Designing a minibinder for a DUF3783 protein

A tryptophan, followed directly by a proline, marks a loop on the surface of the DUF3783 domain-containing protein from Fournierella sp. Together with a nearby strand and helix, it forms the site for a 64-residue minibinder. All structures here are modelled, and every effect on binding is a computed judgement of the interface, never a measurement.

Target sequence: MKARIHPAAPIALVWNFTPETSGWPALAAACKEAGLELRQVGSAEAGVNVGRLCGIPGSSDAALLLHLEPDAYPPALILYGLAEPALDRLLAALRGSGVRLPLKAVVTPTNQKWPLCELLAELTAERQALENPGS

Starting binder: QPYPFTLYEDEEGRLVLEIRRDISPSALAEAIRRVSAFLRRRGEPDLAERMRRWLIREYPPAFQ

In silico complex, binder last:
Amino acid sequence: MKARIHPAAPIALVWNFTPETSGWPALAAACKEAGLELRQVGSAEAGVNVGRLCGIPGSSDAALLLHLEPDAYPPALILYGLAEPALDRLLAALRGSGVRLPLKAVVTPTNQKWPLCELLAELTAERQALENPGS
Amino acid sequence: QPYPFTLYEDEEGRLVLEIRRDISPSALAEAIRRVSAFLRRRGEPDLAERMRRWLIREYPPAFQ
Repeated sequence: MKARIHPAAPIALVWNFTPETSGWPALAAACKEAGLELRQVGSAEAGVNVGRLCGIPGSSDAALLLHLEPDAYPPALILYGLAEPALDRLLAALRGSGVRLPLKAVVTPTNQKWPLCELLAELTAERQALENPGS
Repeated sequence: QPYPFTLYEDEEGRLVLEIRRDISPSALAEAIRRVSAFLRRRGEPDLAERMRRWLIREYPPAFQ
């Protein structure tokens, strides 16, 4: 008998990317293959810490509902619960599909305490620095 | 809209914050104080500080 040790279900949070966005079927298929629950996040989630959004036990119950438009940050994919080989396969599948997700992050013990809006802001700033080095 | 921000608690106990993009520095400072007080009363001082920093980042002239 093989035992599976998955204390929490893997989840993918996606910002500024909807079923009407080009590439949604490819993202949904990649997430299904990886065993990820795919969840859209928006203004209702922006003031909630990432750990709570991912269902991590012990995460803060506090919630702040922000009015934050989707275009405040580029499309983002935030991943929790994949081992590194599965993560690598997922990212390779997305690259091969041509899905445009400029921001990507994995959830860590550090950033799971951040409100979603902070994580999005940091990813955006990091991307801008890479696109305009030495500016 | 006549008010620079709207702040209220919904039926589920969540603090709802809407901020006009042209908010004055003094009005933004008041919004941040109220958000911080709310989160600290809920036992969330770290989240309160992170939200304060994020609000300052989006509207930096208010806290020079």

The binder lays its second strand alongside the target's Leu64 to Leu66, while its second helix covers the region around the target's Pro115. Each candidate makes one substitution in the binder and is compared with the parent, the best design so far.

Q: Binder Ile23 sits in a loop, with no lasting target contact. Can I order Ile23Val without worrying about losing binding?

A: Yes, binding is predicted to hold steady. Valine also stays clear of the target, so the missing carbon probably matters little. The parent is unchanged.

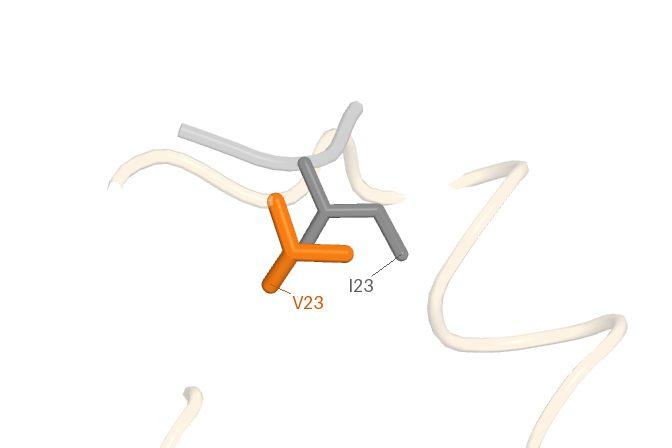
Ile23Val, with no target residue close enough to draw; close-ups show the old side chain in gray, the new in orange and target residues in blue. In every panel, a dashed line is a polar contact in that particular model; a bond that most other predictions lack is treated as absent in the text.

Q: Arg14, on the binder's second strand, rests against target Ala63. What does Arg14Ile mean for target engagement?

A: Predicted engagement is weaker, and the complex cannot be modelled with confidence. A short, branched side chain may be a poor stand-in for arginine's long, flexible, charged one. Arg14 stays.

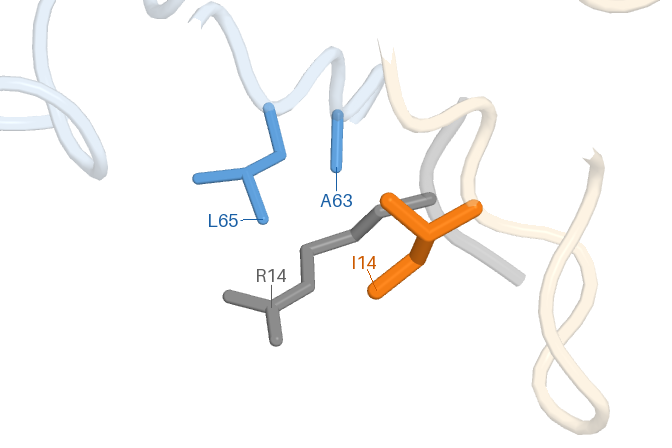
Arg14Ile with target Ala63 and Leu65.

Q: Trp54, on the binder's second helix, packs against target Leu66, Leu68 and Cys117 and hydrogen-bonds to Tyr73 and the Cys117 backbone. Which way does affinity move with Trp54Val?

A: Sharply downward, by prediction, with no reliable pose. Valine likely cannot span the surface that the indole ring covers, and its side chain offers no hydrogen bond. Trp54 is kept.

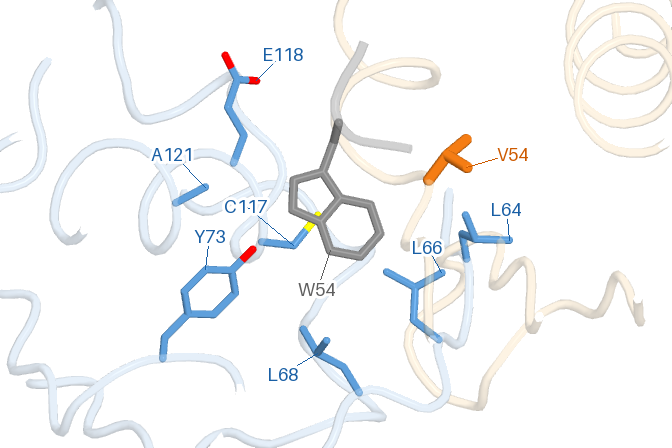
Trp54Val laid onto the parent's pose, with target residues including Leu66, Leu68, Tyr73 and Cys117.

Q: Leu39, on the binder's first helix, only grazes target Ala62. Assume Leu39Ile is introduced. Is binding predicted to drop?

A: Yes, it is predicted to drop, and the binder's placement becomes uncertain. So light a contact hardly explains this. Isoleucine branches nearer the backbone and may fit the binder's own helix packing less well. Leucine remains.

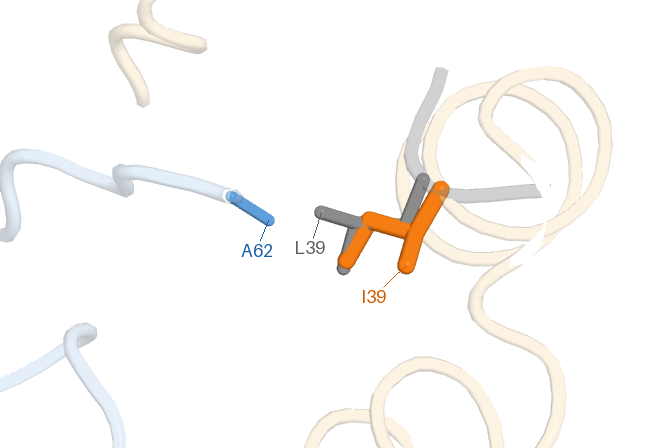
Leu39Ile with target Ala62.

Q: Val16, on the binder's second strand, leans on target Leu65. How should Val16Ile rank against the parent?

A: Level with it in predicted binding. Isoleucine keeps the Leu65 contact, and both residues are branched hydrophobics well suited to strands. A salt bridge appears between binder Arg42 and target Asp61 without any clear benefit, and the parent stands.

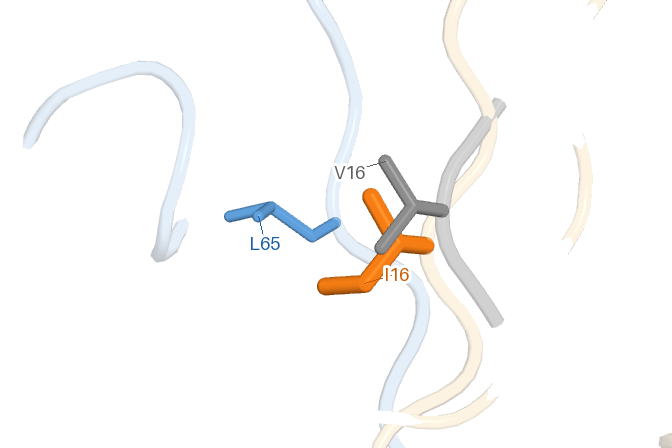
Val16Ile with target Leu65.

Q: Leu47, on the binder's second helix, packs against target Pro115. Can I order Leu47Phe without worrying about losing binding?

A: Yes, binding is predicted to improve. Phenylalanine keeps Pro115 and also reaches target Asn49 and Ala62, suggesting that there is room for a broad ring, which suits proline's flat face. Elsewhere, binder Arg14 picks up target Leu65, while binder Leu17 and Met51 lose their packing on target Leu66. This candidate becomes the parent.

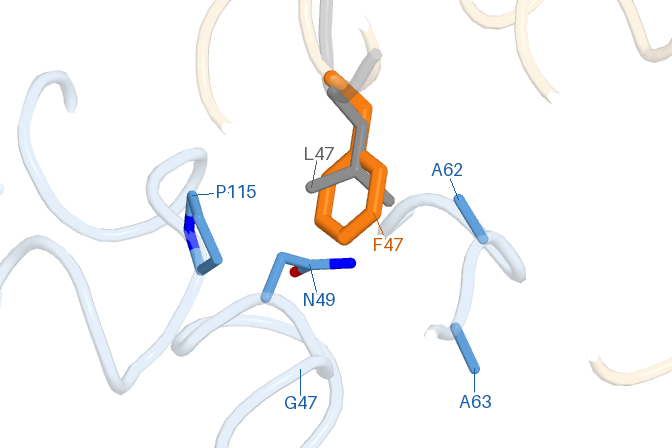
Leu47Phe with target Gly47, Asn49, Ala62, Ala63 and Pro115.

Q: Arg57, on the binder's second helix, forms a salt bridge with target Glu122. What consequence would you predict for Arg57Phe?

A: Probably much weaker engagement, since the prediction falls steeply and yields no trustworthy pose. Phenylalanine cannot pair with glutamate, and an oily ring may be out of place beside that charge. Arg57 stays.

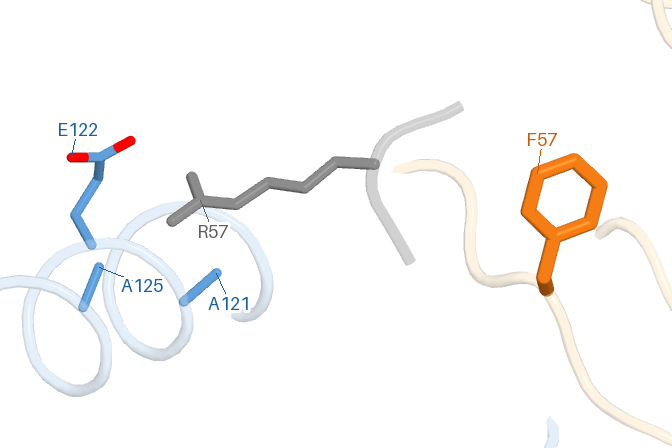
Arg57Phe laid onto the parent's pose, with target Ala121, Glu122 and Ala125.

Q: Met51, also on the binder's second helix, nestles against target Leu64, Pro115 and Cys117. Which direction does affinity take with Met51Phe?

A: Predicted affinity moves far downward, and the model settles on no convincing arrangement. Methionine can bend to fit between its neighbours, whereas a rigid ring probably crowds them. The substitution is discarded.

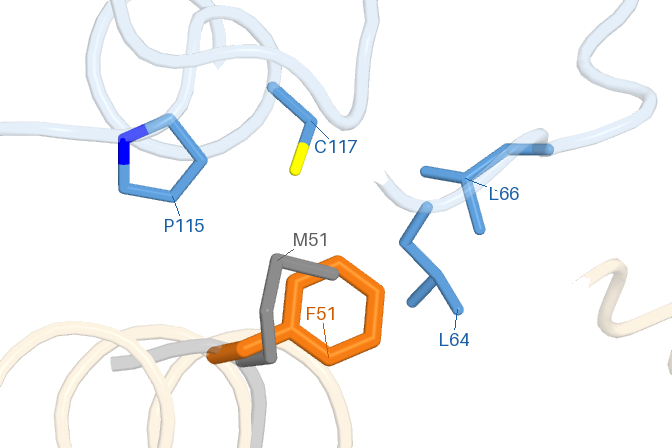
Met51Phe with target Leu64, Leu66, Pro115 and Cys117.

Q: Glu18, on the binder's second strand, lies against target His67. With Glu18His, is binding predicted to drop?

A: No, it is predicted to rise. Histidine keeps the packing and adds a hydrogen bond to His67. A polar ring able to donate or accept that bond seems a good partner here. This candidate, carrying Leu47Phe/Glu18His, is the new parent.

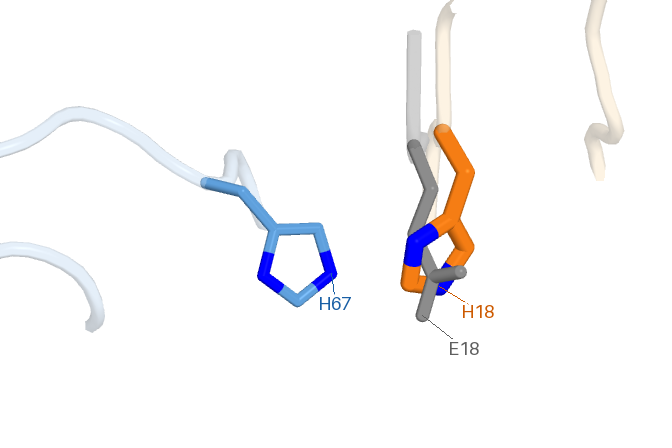
Glu18His with target His67.

Q: Arg50, on the binder's second helix, packs against target Trp114, Pro115 and Glu118 and forms a salt bridge with Glu118. Where should Arg50Lys rank against the parent?

A: Far below it in predicted binding. Lysine keeps the packing but loses the salt bridge, which binder Arg53 takes over. Along the target's Ala63, binder Arg14 and Leu15 gain contact and Phe47 loses it. Positive charge alone seems insufficient, perhaps because arginine's flat, forked tip meets the glutamate better. Arg50 is retained.

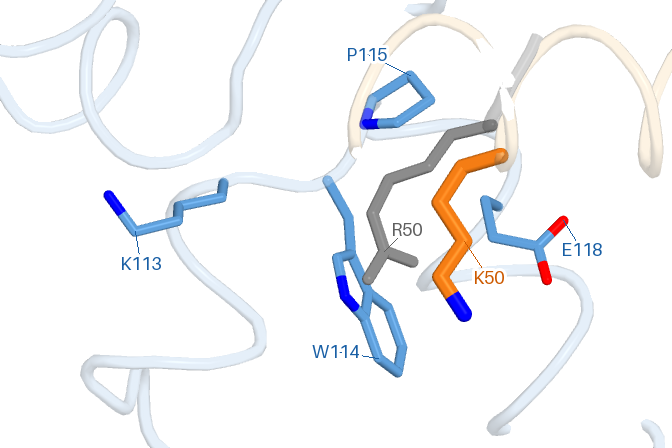
Arg50Lys with target Lys113, Trp114, Pro115 and Glu118.

Q: Val35, on the binder's first helix, just brushes target Leu64. Is Val35Asp safe to order without losing binding?

A: No, predicted binding drops steeply, leaving no dependable pose. Aspartate likely puts a charge into hydrophobic surroundings, and it may unsettle the helix too. Valine stays.

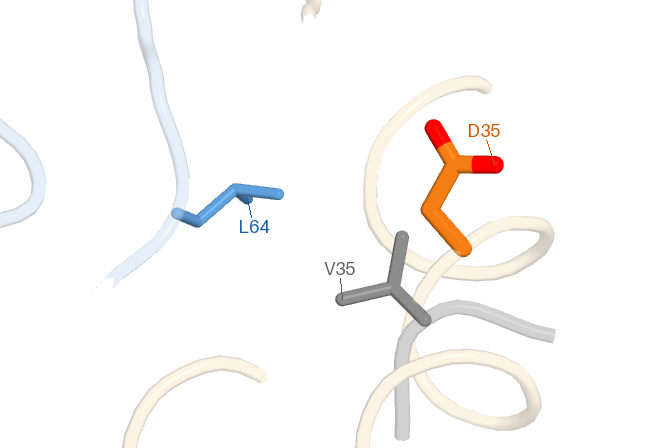
Val35Asp with target Leu64.

Q: Binder Arg50 still lies across target Trp114 and Pro115 and pairs with Glu118. What would Arg50Asn do to engagement?

A: It is predicted to weaken. The short, neutral asparagine reaches only Pro115. Again binder Arg53 pairs with target Glu118, and binder Phe47 leaves target Ala63. Both replacements lose the salt bridge from position 50, a plausible shared cause, but the contacts do not explain why lysine fares worse. The parent keeps arginine.

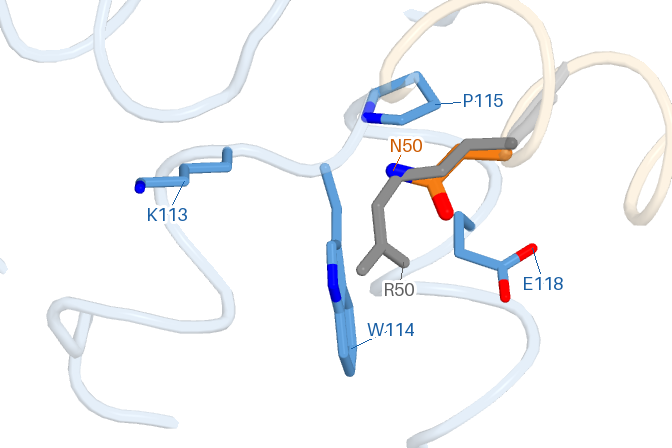
Arg50Asn with target Lys113, Trp114, Pro115 and Glu118.

Q: Glu44, in the loop between the binder's helices, hydrogen-bonds to target Ser60 and touches Ala62. Which way does Glu44Lys move affinity?

A: Upward, according to the prediction. Lysine trades those contacts for a hydrogen bond to the backbone of target Asp61 and packing on Ala63. A positive side chain may suit this acidic loop better, though no salt bridge appears. Glu44Lys joins the earlier two substitutions in the parent.

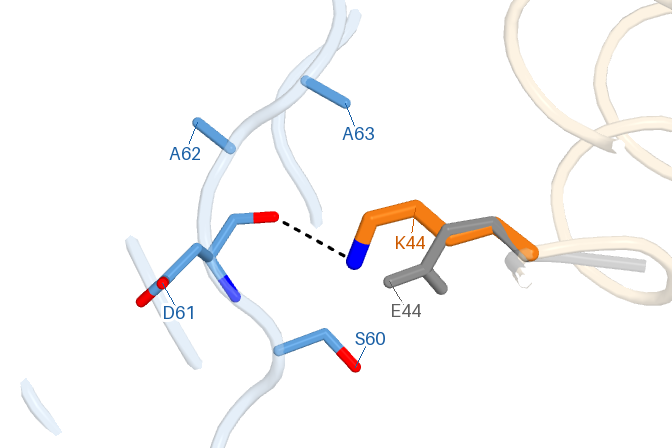
Glu44Lys with target Ser60, Asp61, Ala62 and Ala63.

Q: Phe38, on the binder's first helix, presses on target Ala63. Suppose Phe38Tyr is introduced. Is binding expected to drop?

A: Yes, a large drop is predicted. Tyrosine holds no lasting target contact, and new packing between binder Glu58 and target Tyr73 does not compensate. The added hydroxyl may lack room or a polar partner. Phe38 remains.

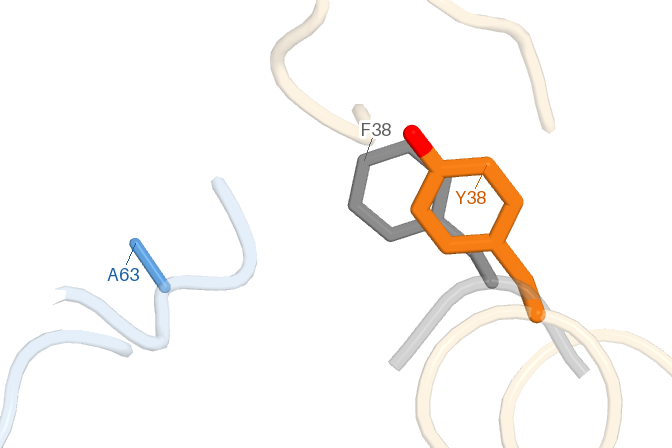
Phe38Tyr with target Ala63.

Q: Phe63, in the binder's tail, makes no consistent target contact. How should Phe63Tyr rank against the parent?

A: About level in predicted binding. Tyrosine likewise stays off the target, and here the hydroxyl presumably finds space. The parent does not change.

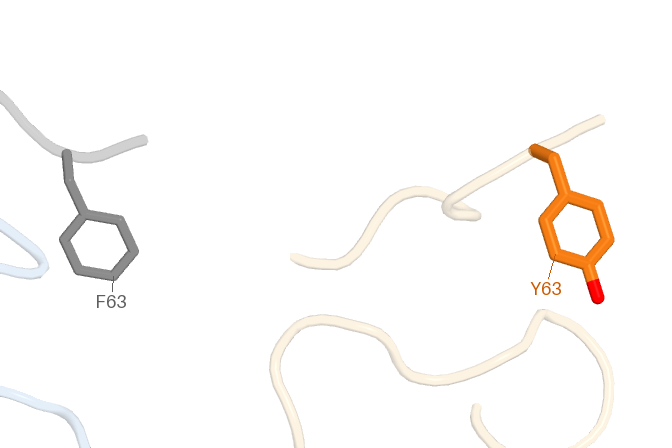
Phe63Tyr, with the old binder laid onto the new pose and no target residue near enough to draw.

Q: Leu39, on the binder's first helix, now lightly touches target Ala63 and Leu64. Can I order Leu39Glu without fear of losing binding?

A: No, binding is expected to fall a long way, and the pose is unreliable. Together with the isoleucine result, this suggests a snug hydrophobic position where altered shape is costly and charge more so. Leucine is kept.

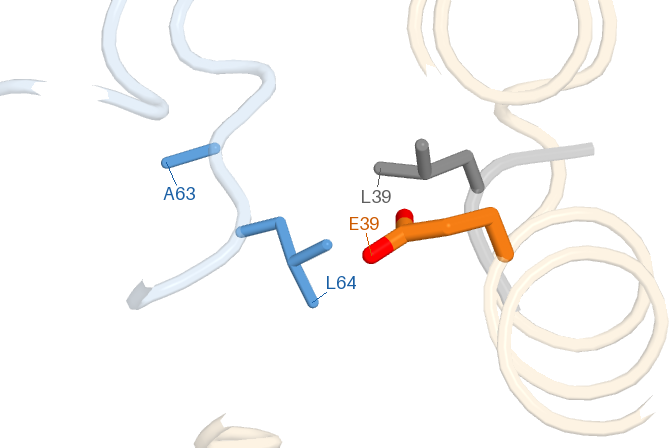
Leu39Glu with target Ala63 and Leu64.

Q: Leu17, on the binder's second strand, makes backbone hydrogen bonds with target Leu65 and His67 and packs against Leu66. What do you predict for Leu17Met?

A: Much weaker engagement in the model. Methionine packs against Leu64 instead and keeps the Leu65 backbone bond, but loses the one to His67. Binder Arg14 also slips off target Leu65, and binder Phe47 off target Asn49. Leucine's branched shape may help keep the strands aligned, and it stays.

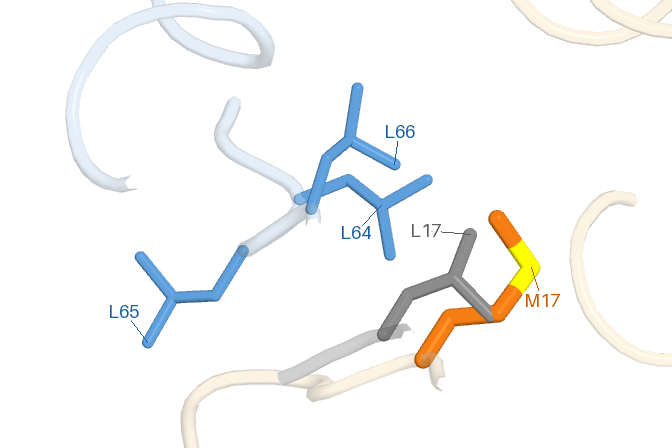
Leu17Met with target Leu64, Leu65 and Leu66.

Q: Binder Trp54 still packs against target Leu66, Leu68 and Cys117, with hydrogen bonds to Tyr73 and the Cys117 backbone. Where does affinity go with Trp54Ile?

A: Steeply downward in the prediction, with no credible pose. As with valine, hydrophobicity alone apparently cannot replace tryptophan's breadth and hydrogen bonding. The parent is retained.

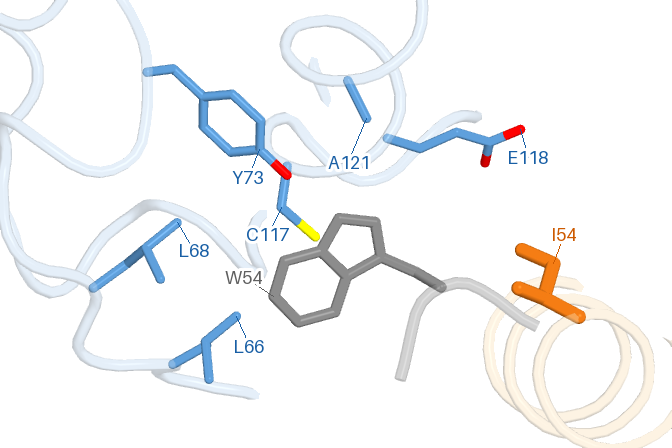
Trp54Ile laid onto the parent's pose, with target residues including Leu66, Leu68, Tyr73 and Cys117.

The best design overall is Glu18His/Glu44Lys/Leu47Phe. It is predicted to bind far better than the start, and its interface is modelled with confidence.

Final binder: QPYPFTLYEDEEGRLVLHIRRDISPSALAEAIRRVSAFLRRRGKPDFAERMRRWLIREYPPAFQ

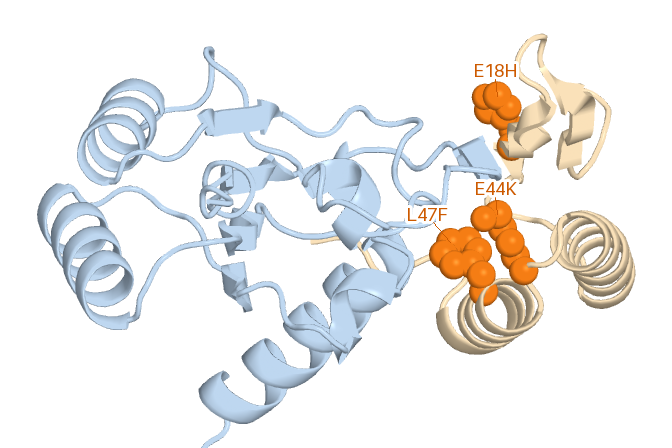
The final complex, with the target pale blue, the binder pale orange and side chains that differ from the start as orange spheres.

For this target, the predictions favor a binder strand whose backbone pairs with the target's Ala63, Leu65 and His67. Along that binder strand they favor arginine at 14, valine or isoleucine at 16, leucine at 17 and histidine at 18. The last packs against target His67, although its hydrogen bond does not persist in the final model.

On the binder's second helix, they favor tryptophan at 54 against target Leu66, Leu68, Tyr73 and Cys117, flexible methionine at 51, and phenylalanine at 47 against target Pro115. Arginine is preferred at binder position 50, across target Trp114 and paired with Glu118. It is also worth keeping at 57, though that residue makes no steady contact in the final model. In the binder's loop, lysine at 44 suits the backbone of target Asp61.

The predictions argue against shrinking binder Trp54, putting phenylalanine at 51 or 57, swapping Arg50 even for lysine, or exchanging Leu17 for methionine. They also favor leaving Val35, Phe38 and Leu39 on the binder's first helix alone, and especially keeping acidic or hydroxyl groups out of that patch, however little it touches the target. Conservative changes at binder positions 23 and 63, away from the interface, are predicted to make little difference.